Reading a Binder Against a Hemerythrin-Like Domain

Begin with a tryptophan. Its broad aromatic face is the most distinctive feature of the chosen site on our target, a hemerythrin-like domain-containing protein from Actinomycetes, and most of its neighbours are nonpolar too. What should a small helical protein place against such a surface? Every structure and every binding outcome here is computed, not measured.

Target sequence (possibly one domain of the protein): MTTTHDHTTHDHTAHDHTGHDHTAHVHDVAEHVRHHHAHLVAELEQLSTAFAEAVARDPEPARQRAELVRWIEEVLVPHALEEENGIYAAAARLPEGRALIDAMSREHDLIRSMAAQVSSAAPLPASVWGRALYATFVSHQAKENEIILPLMEERDPEGLVEAMAHHH
Starting binder, 73 residues: MSELLETVIALLEVYEEDADDPEDRRQLEEALRKLLDILAKPGSVSAEEKRAAIEKARRIVERIRASKARRRR

Predicted complex (target, then binder):
Amino acid sequence: MTTTHDHTTHDHTAHDHTGHDHTAHVHDVAEHVRHHHAHLVAELEQLSTAFAEAVARDPEPARQRAELVRWIEEVLVPHALEEENGIYAAAARLPEGRALIDAMSREHDLIRSMAAQVSSAAPLPASVWGRALYATFVSHQAKENEIILPLMEERDPEGLVEAMAHHH
Amino acid sequence: MSELLETVIALLEVYEEDADDPEDRRQLEEALRKLLDILAKPGSVSAEEKRAAIEKARRIVERIRASKARRRR
């Protein structure tokens, strides 16, 4: 509850209330990101597992491969790009962030390279690349959730909110 | 980056380039599936079981690479 026109209580109430509401909002933004990552992990797990199981039964399971590849191209890769343009750019401006973001960006390169193998390799190796991609992404997004988000909440909460405002 | 992921990638490379023998191919596939399950579910096995699976996979890779190198000599 915040009012922009309260002229009579400028010192105490507005400051304390605004400060507490803003901190809760910043935390809610970070929690939204964690929830989104959980959805991506679950979807990648389902699709990569379905492809691997299909390969066990059929040497060329074109439908399961196509479903995984499409999701990677339409969901996972754009998500990585949005992070590079938003929260990664914001975190890289922090003293603690430059080397961390360089490492995380190289992991995005690895993820894109694995995605290319899912698309281009023979079906059995492609399914194994899909499971490796899943394992890599689980570790990768855990670092985002556990290191990058808390860093932004502590050091540049306005930057976190601004970066996430561009995603809608 | 991790020892486990590096081992999976090495298995994939050997499978693609050097797995002419059907038994080698079967062993590589079994090792690949084992390591990938461990990667996806880190708590599914003990640390000792994880190390043993990595070591077994590495021995398979080394054996196949050494066999291929001898044939090329």
């Amino acid at each position: 509850m915040t009012t922009t026109h309260d002229h009579t209580t400028h010192d105490h109430t507005a400051h304390d209330h605004t400060g507490h509401d803003h901190t809760a909002h910043v935390h809610d933004v970070a929690e939204h990101v964690r929830h989104h990552h959980a959805h991506l992990v679950a979807e990648l797990e389902q699709l990569s597992t379905a492809f691997a199981e299909a390969v066990a039964r059929d040497p060329e399971p074109a439908r399961q491969r196509a479903e995984l590849v499409r999701w990677i191209e339409e969901v996972l890769v754009p998500h990585a790009l949005e992070e590079e343009n938003g929260i990664y750019a914001a975190a890289a401006r922090l003293p603690e962030g430059r080397a961390l973001i360089d490492a995380m960006s190289r992991e995005h390169d690895l993820i894109r390279s694995m995605a290319a193998q899912v698309s281009s390799a023979a079906p059995l190796p492609a399914s194994v690349w899909g499971r490796a991609l899943y394992a890599t992404f689980v570790s990768h997004q855990a670092k985002e959730n556990e290191i990058i988000l808390p860093l932004m909440e502590e050091r540049d909460p306005e930057g976190l909110v601004e970066a996430m405002a561009h995603h809608h | 980056m991790s020892e486990l992921l590096e081992t999976v990638i090495a298995l994939l490379e050997v499978y693609e380039e050097d797995a002419d023998d059907p038994e080698d191919r079967r062993q590589l596939e079994e090792a690949l599936r084992k390591l990938l399950d461990i990667l996806a579910k880190p708590g599914s096995v003990s640390a000792e079981e994880k190390r043993a699976a990595i070591e077994k996979a590495r021995r398979i890779v080394e054996r196949i690479r050494a066999s291929k190198a001898r044939r090329r000599r």

The tryptophan is the target's Trp129. Around it lie the target's Leu110, Met114, Leu124, Pro125, Val128, Ala132, Ala135 and Thr136, with Glu53 and Arg131 supplying charge. The starting binder meets this site with its first two helices. It is the first reference, and each step is compared with the best design so far.

1. Problem: Classify the predicted effect on binding of two substitutions made together, Leu5 to Arg in helix 1 and Arg33 to Ala in helix 2. Solution: Decreased, by a large predicted margin; the reference stays. In the reference, the binder's Leu5 packs against the target's Ala132, while its Arg33 only grazes the target's Leu124. The variant has no reliable modelled placement, so its new contacts cannot be read. Arginine's charge probably suits a nonpolar alanine poorly, but the pair was tested jointly and the blame cannot be divided.

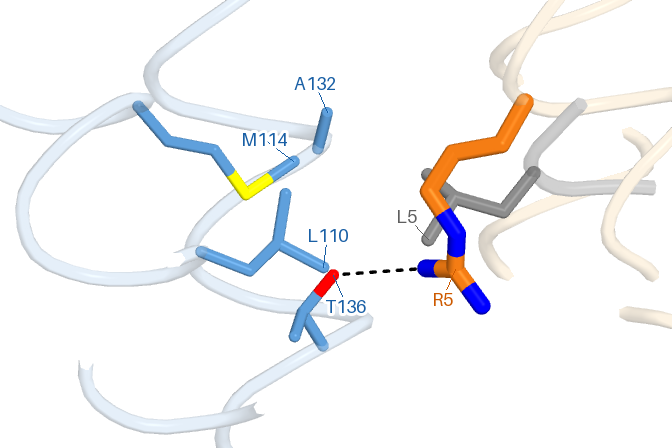
Leu5 to Arg, with the old side chain gray, the new one orange, and the target's Leu110, Met114, Ala132 and Thr136 blue. Only one of the repeated predictions is pictured each time, with dashes for its possible hydrogen bonds; the discussion ignores those that don't recur across predictions.

2. Problem: True or false: with Leu36 to Phe, in helix 2, the variant is predicted to bind the target less tightly than the reference does. Solution: True, it is predicted to bind less tightly, a plain loss, and the reference stands. The binder's Leu36 rests on the target's Val128. With phenylalanine there, the model does not settle on a dependable arrangement. The larger, rigid ring may not fit where leucine did. This substitution was made alone, so the loss belongs to it.

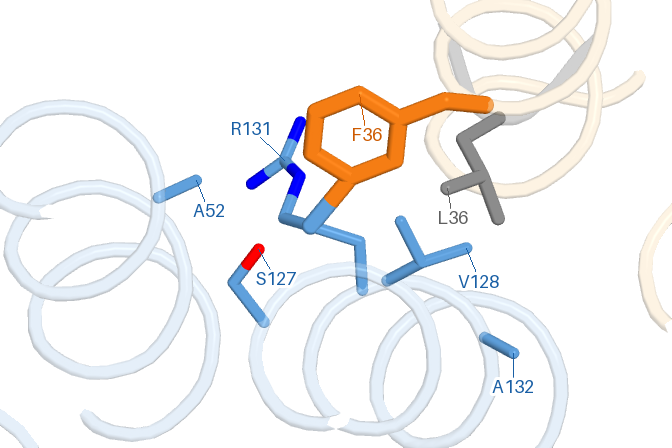
Leu36 to Phe beside the target's Ala52, Ser127, Val128, Arg131 and Ala132.

3. Problem: Will the target be bound less tightly after Leu32 to Tyr and Arg33 to Ala, neighbouring substitutions in helix 2? Solution: Yes, much less tightly, by prediction, and the reference is kept. The binder's Leu32 packs on the target's Val128, and its Arg33 lightly meets the target's Leu124. Neither contact can be traced in the variant, whose placement is uncertain. Tyrosine brings extra bulk and a polar hydroxyl to a greasy contact, a possible reason for the loss, though Ala33 may share in it.

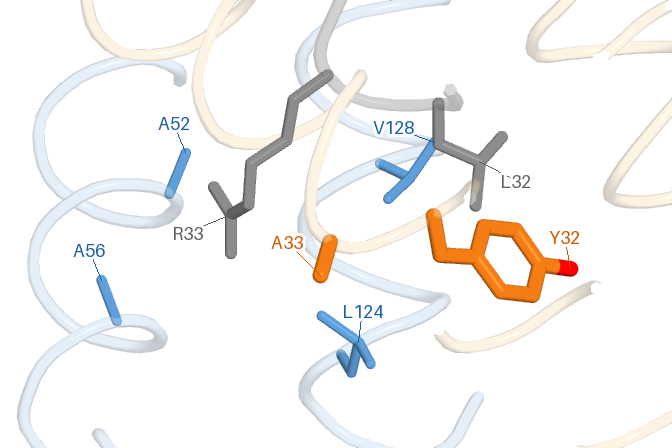
Leu32 to Tyr and Arg33 to Ala, with the target's Ala52, Ala56, Leu124 and Val128.

4. Problem: True or false: Leu5 to Ala in helix 1, with Arg33 to Asn and Leu39 to Phe in helix 2, makes the design a weaker predicted binder. Solution: True, it becomes far weaker in the prediction, so the reference does not change. The binder's Leu5 loses most of the side chain that packed on the target's Ala132, which may cost nonpolar contact. Arg33 had only a marginal touch on the target's Leu124, and Leu39 had no lasting contact at all. No trustworthy bound structure emerges, and the three effects remain tangled.

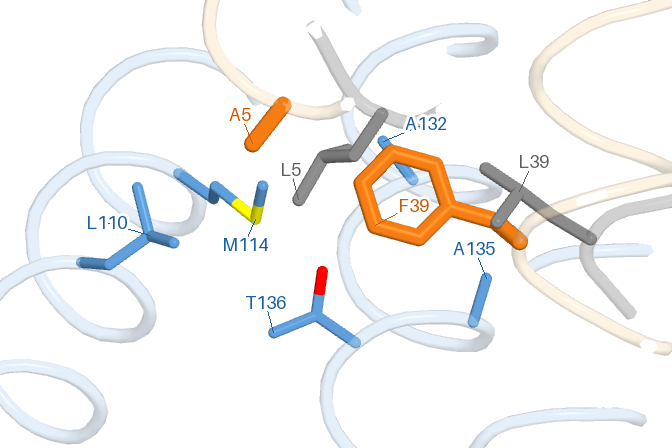
Leu5 to Ala and Leu39 to Phe near the target's Leu110, Met114, Ala132, Ala135 and Thr136.

5. Problem: Is there any predicted binding benefit from Tyr15 to Phe in helix 1, Leu36 to Arg in helix 2 and Ile60 to Leu in helix 3? Solution: None; the set is a serious predicted liability, and the reference remains. The binder's Tyr15 packs on the target's Pro125 and its Leu36 on the target's Val128, whereas Ile60 has no steady contact. The variant's own placement is too doubtful to interpret. Arg36 would set a charge against nonpolar Val128, a plausible cost, but no single substitution is isolated.

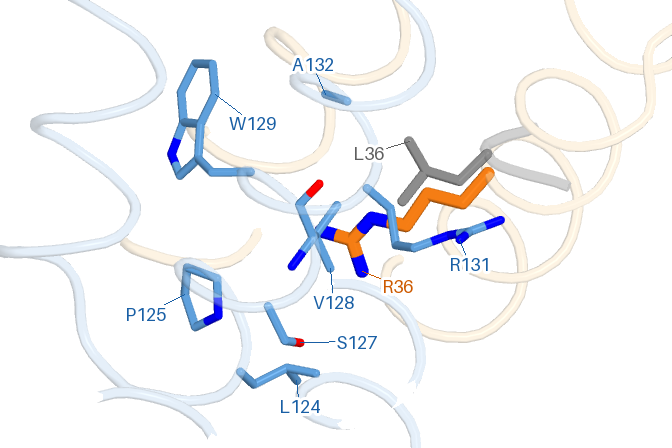
Leu36 to Arg, laid onto the earlier design's pose, with the target's Leu124, Pro125, Ser127, Val128, Trp129, Arg131 and Ala132.

6. Problem: We would like to know whether Glu16 to Ser in helix 1 with Ala40 to Gly in helix 2 should be considered a predicted downgrade from the reference. Solution: No, it is a plain predicted upgrade, and both substitutions carry forward in a new reference. Yet the local contacts hardly move. The binder's residue 16 has no steady target contact before or after, and residue 40 skims the target's Arg131 in both designs. These contacts do not explain the gain, nor do they show which substitution matters.

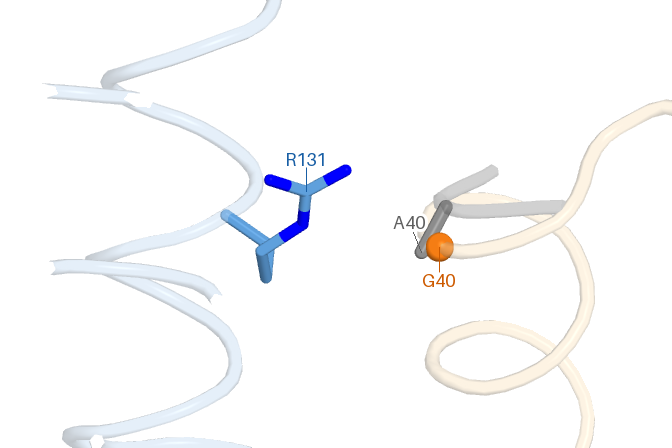
Ala40 to Gly beside the target's Arg131, with the old binder laid onto the new pose.

7. Problem: Classify the predicted effect on binding of Ile9 to Tyr in helix 1 and Leu36 to Tyr in helix 2. Solution: Decreased, and greatly so in the prediction; the reference holds. Here the contacts can be read. The binder's Tyr9 still packs on the target's Met114 and Trp129, as Ile9 did. Tyr36 keeps the target's Ala52 and Arg131 and gains a hydrogen bond to Arg131, but loses Val128. Nearby, the binder's Leu39 gives up a backbone hydrogen bond to Arg131 and packs on the target's Ala132. So modest a reshuffle does not account for so large a loss.

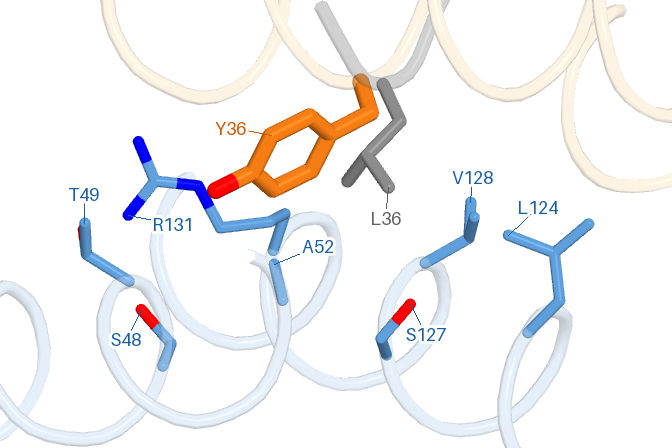
Leu36 to Tyr among the target's Ser48, Thr49, Ala52, Leu124, Ser127, Val128 and Arg131.

8. Problem: True or false: the variant with Met1 to Val, in the leading loop, and Leu36 to Phe, in helix 2, is predicted to bind less tightly than the reference does. Solution: True, far less tightly by prediction, and the reference is unchanged. The binder's Leu36 now packs on the target's Ala52, Val128 and Arg131, while Met1 merely brushes the target's Leu110. The variant yields no firm placement. Phenylalanine's size may again be the difficulty at position 36, though Val1 could contribute.

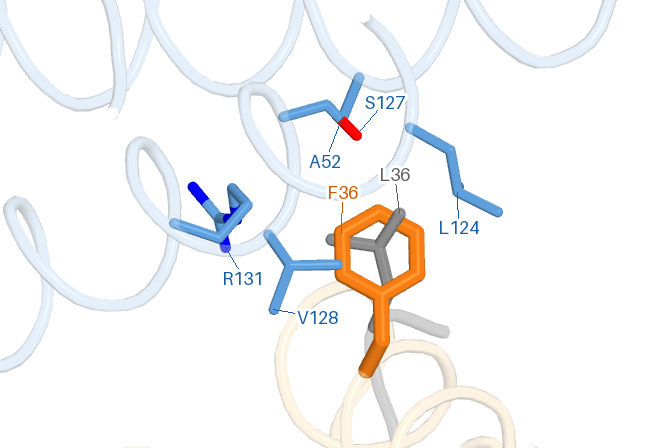
Leu36 to Phe with the target's Ala52, Leu124, Ser127, Val128 and Arg131.

9. Problem: Will the target be bound less tightly after Leu5 to Val and Ile9 to Phe, both in helix 1? Solution: Yes, much less tightly, the prediction says, and the reference persists. The binder's Leu5 packs on the target's Ala132, Ala135 and Thr136; its Ile9 packs on Met114 and Trp129. Both replacements are nonpolar, yet the model finds no convincing docked state. Valine is shorter than leucine and may fill the space less well, but Phe9 was changed at the same time.

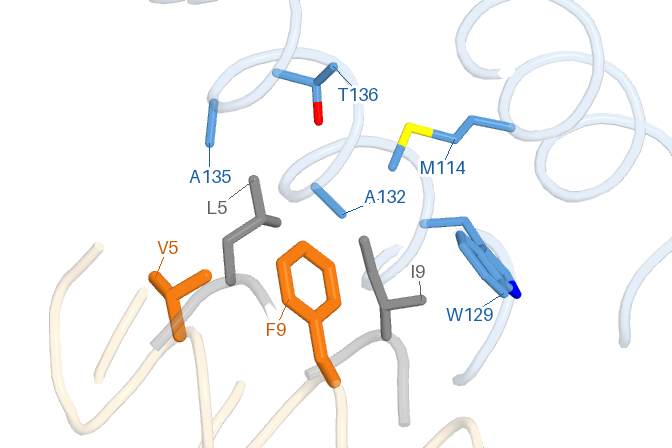
Leu5 to Val and Ile9 to Phe near the target's Met114, Trp129, Ala132, Ala135 and Thr136.

10. Problem: True or false: Leu12 to Tyr, in the middle of helix 1, makes the design a weaker predicted binder. Solution: True, it becomes much weaker by prediction, and the reference is retained. The binder's Leu12 packs on three target residues at once: Pro125, Val128 and Trp129. With tyrosine, the placement is no longer dependable. The likely trouble is tyrosine's greater bulk, along with its polar hydroxyl, at a nonpolar contact. Since nothing else changed, the loss can be assigned to this position.

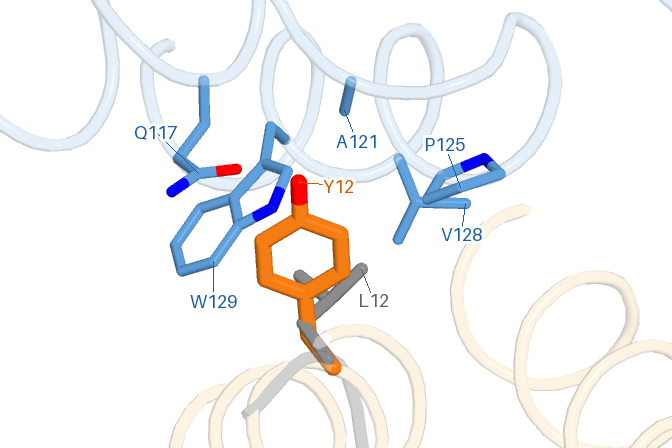
Leu12 to Tyr, laid onto the earlier design's pose, with the target's Gln117, Ala121, Pro125, Val128 and Trp129.

11. Problem: Is there any predicted binding benefit from Leu5 to Phe and Ile9 to Gly in helix 1? Solution: None; it is a large predicted liability, and the reference survives. The binder's Leu5 had packed on the target's Ala132, Ala135 and Thr136, and its Ile9 on Met114 and Trp129. Glycine has no side chain with which to replace Ile9's packing, a probable cost. Phe5 may add its own, and the uncertain placement does not separate them.

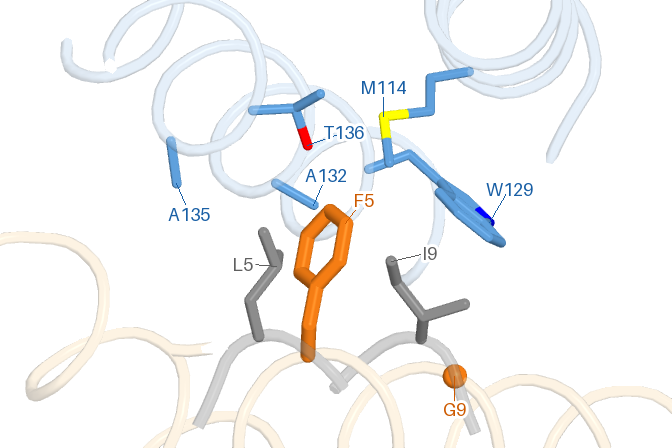
Leu5 to Phe and Ile9 to Gly beside the target's Met114, Trp129, Ala132, Ala135 and Thr136.

12. Problem: We would like to know whether Gly40 to Lys, in helix 2, should be considered a predicted downgrade from the reference. Solution: No, it is a large predicted upgrade, and Lys40 enters the new reference. The binder's Gly40 only skimmed the target's Arg131; Lys40 packs on both Ala52 and Arg131 of the target. Lysine's long hydrocarbon chain probably supplies the added contact, despite carrying the same charge as Arg131. The substitution stands alone, so the gain is its own.

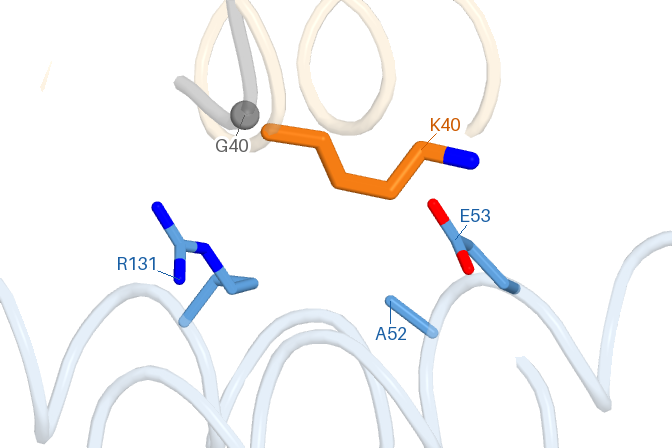
Gly40 to Lys with the target's Ala52, Glu53 and Arg131.

13. Problem: Classify the predicted effect on binding of Leu36 to Arg and Lys40 to Glu, both in helix 2. Solution: Decreased, with a large predicted loss, so Lys40 and the rest of the reference remain. The binder's Leu36 packs on the target's Ala52, Val128 and Arg131, and its Lys40 on Ala52 and Arg131. Neither set can be confirmed in the variant. A charged Arg36 may sit badly against Ala52 and Val128, but the share due to Glu40 is unknown.

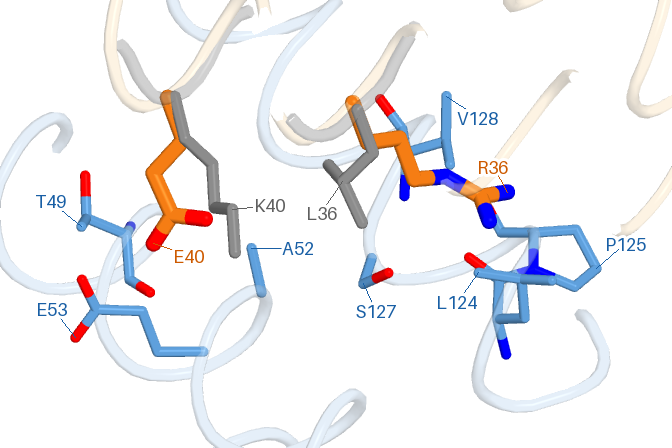
Leu36 to Arg and Lys40 to Glu, laid onto the earlier design's pose, with the target's Thr49, Ala52, Glu53, Leu124, Pro125, Ser127 and Val128.

14. Problem: True or false: the Arg33 to Glu variant, altered in helix 2, is predicted to bind less tightly than the reference does. Solution: True, far less tightly in the prediction; the reference stays put. The binder's Arg33 packs on the target's Leu124. Glu33 instead forms a salt bridge with the target's Arg131, and the whole pose shifts. The binder's Leu5 and Ile9 reach the target's Leu110, and Leu5 also gains Thr136. Lost are Leu5 on Ala132, Leu12 on Pro125 and Glu29 on Leu124. The new charge pairing probably fails to repay the disturbed packing.

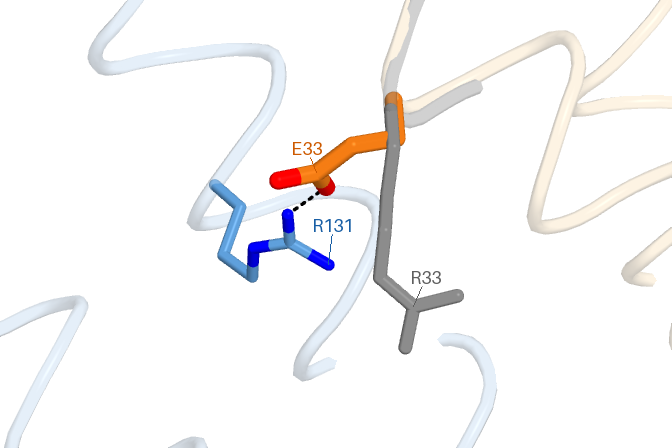
Arg33 to Glu beside the target's Arg131, with the old binder laid onto the new pose.

15. Problem: Will the target be bound less tightly after Leu5 to Phe in helix 1, with Glu29 to Trp and Leu36 to Gln in helix 2? Solution: Yes, much less tightly, as modelled, and the reference endures. The binder's Leu5 packs on the target's Ala132 and Ala135, Glu29 on Leu124, and Leu36 on Ala52, Val128 and Arg131. The variant offers no solid placement in which to follow them. Gln36 puts a polar group near nonpolar neighbours, one possible cost among three inseparable changes.

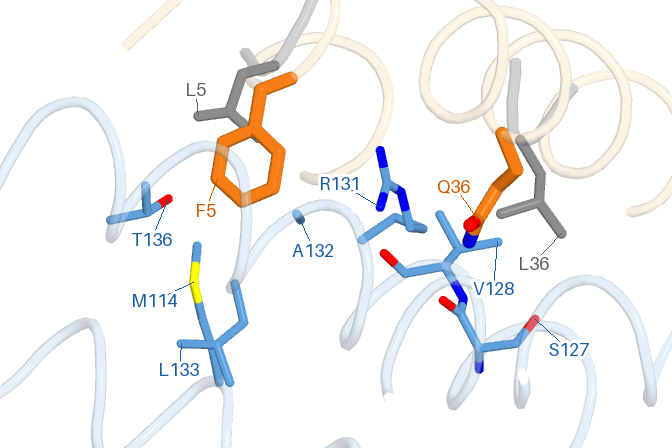
Leu5 to Phe and Leu36 to Gln, laid onto the earlier design's pose, with the target's Met114, Ser127, Val128, Arg131, Ala132, Leu133 and Thr136.

16. Problem: True or false: Leu5 to Ile in helix 1 and Leu39 to Tyr in helix 2 make the design a weaker predicted binder. Solution: True, it becomes far weaker by prediction, and the reference is not replaced. The binder's Leu5 packs on the target's Ala132 and Ala135. Leu39 packs on the target's Arg131 and also reaches it through a backbone hydrogen bond. The variant's placement is unclear. Tyrosine's added size may disturb position 39, but Ile5 cannot be excluded.

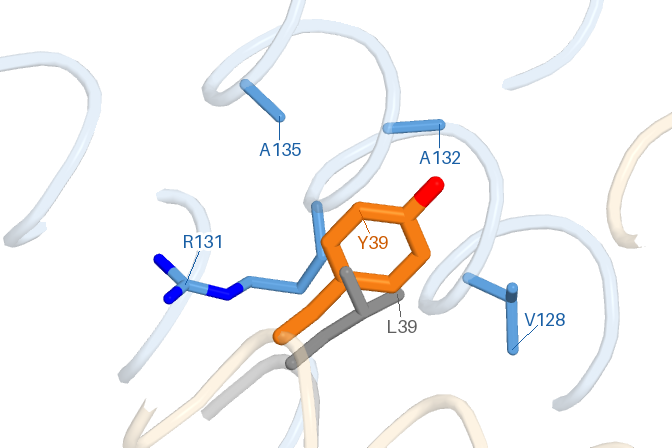
Leu39 to Tyr near the target's Val128, Arg131, Ala132 and Ala135.

17. Problem: Is there any predicted binding benefit from Leu36 to Gly and Lys40 to Gly in helix 2, with the binder's Ala52 to Glu in helix 3? Solution: Yes, a plain predicted benefit, and all three substitutions carry forward. This is surprising on contacts alone. The binder's Leu36 and Lys40 both packed on the target's Ala52 and Arg131, and Leu36 on Val128 too; the glycines only graze Arg131, with Gly36 also near Val128. The binder's residue 52 has no steady target contact either way. Leu39 trades its backbone hydrogen bond to Arg131 for packing on Ala132, but the same trade accompanied a large loss in step 7. The contacts leave the gain unexplained.

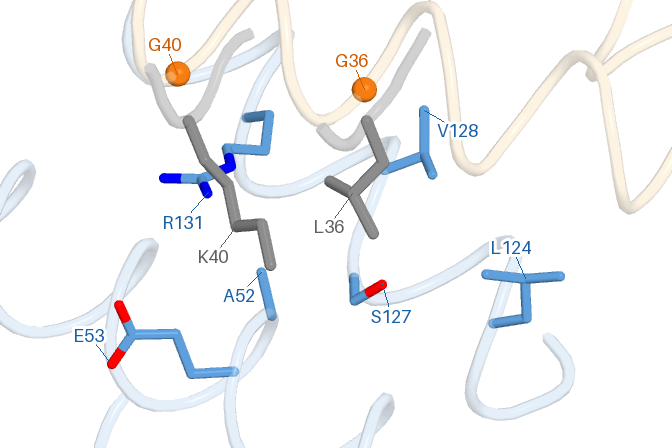
Leu36 to Gly and Lys40 to Gly with the target's Ala52, Glu53, Leu124, Ser127, Val128 and Arg131.

The overall best is the design from step 17, predicted to be far better than the starting binder. It differs from the start by Ser16, Gly36, Gly40 and Glu52.

Final binder: MSELLETVIALLEVYSEDADDPEDRRQLEEALRKLGDILGKPGSVSAEEKREAIEKARRIVERIRASKARRRR

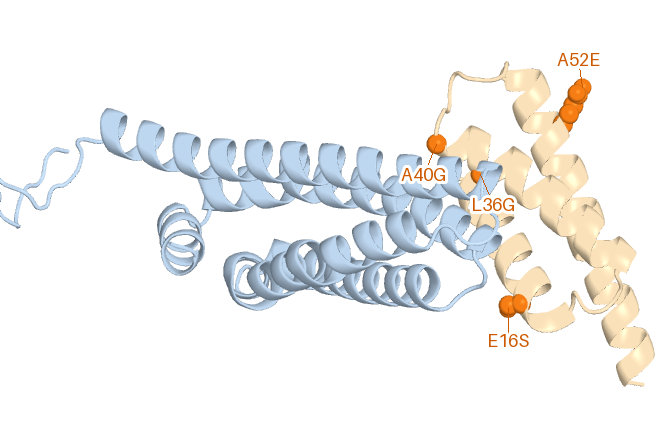
The whole final complex, target pale blue and binder pale orange, with side chains that differ from the start as orange spheres.

What does this target want from a binder? The predictions favor a nonpolar face on helix 1: Leu5 on the target's Ala132, Ile9 on Trp129, Leu12 on Pro125, Val128 and Trp129, and Tyr15 on Pro125. Leu12 has the clearest support, since tyrosine alone brought a large predicted loss. Every replacement at Leu5 and Ile9 also fared much worse, even nonpolar ones, but always in company, so keeping them is sensible rather than proven.

On helix 2, the predictions favor Arg33 against the target's Leu124; glutamate alone was costly despite its salt bridge. Leu32 on Val128, Glu29 on Leu124, and Leu39 on Arg131 and Ala132 are best kept, with more doubt, because their replacements were never tested alone.

Positions 36 and 40 call for flexibility. Phenylalanine at 36 is best avoided, and tyrosine, arginine and glutamine appeared only in losing combinations, yet glycine belongs to the best design. At 40, lysine helped on its own, while glycine appeared in two improving combinations. More contact is therefore not always better here, and changes away from the interface, such as Ser16 and Glu52, deserve testing one at a time.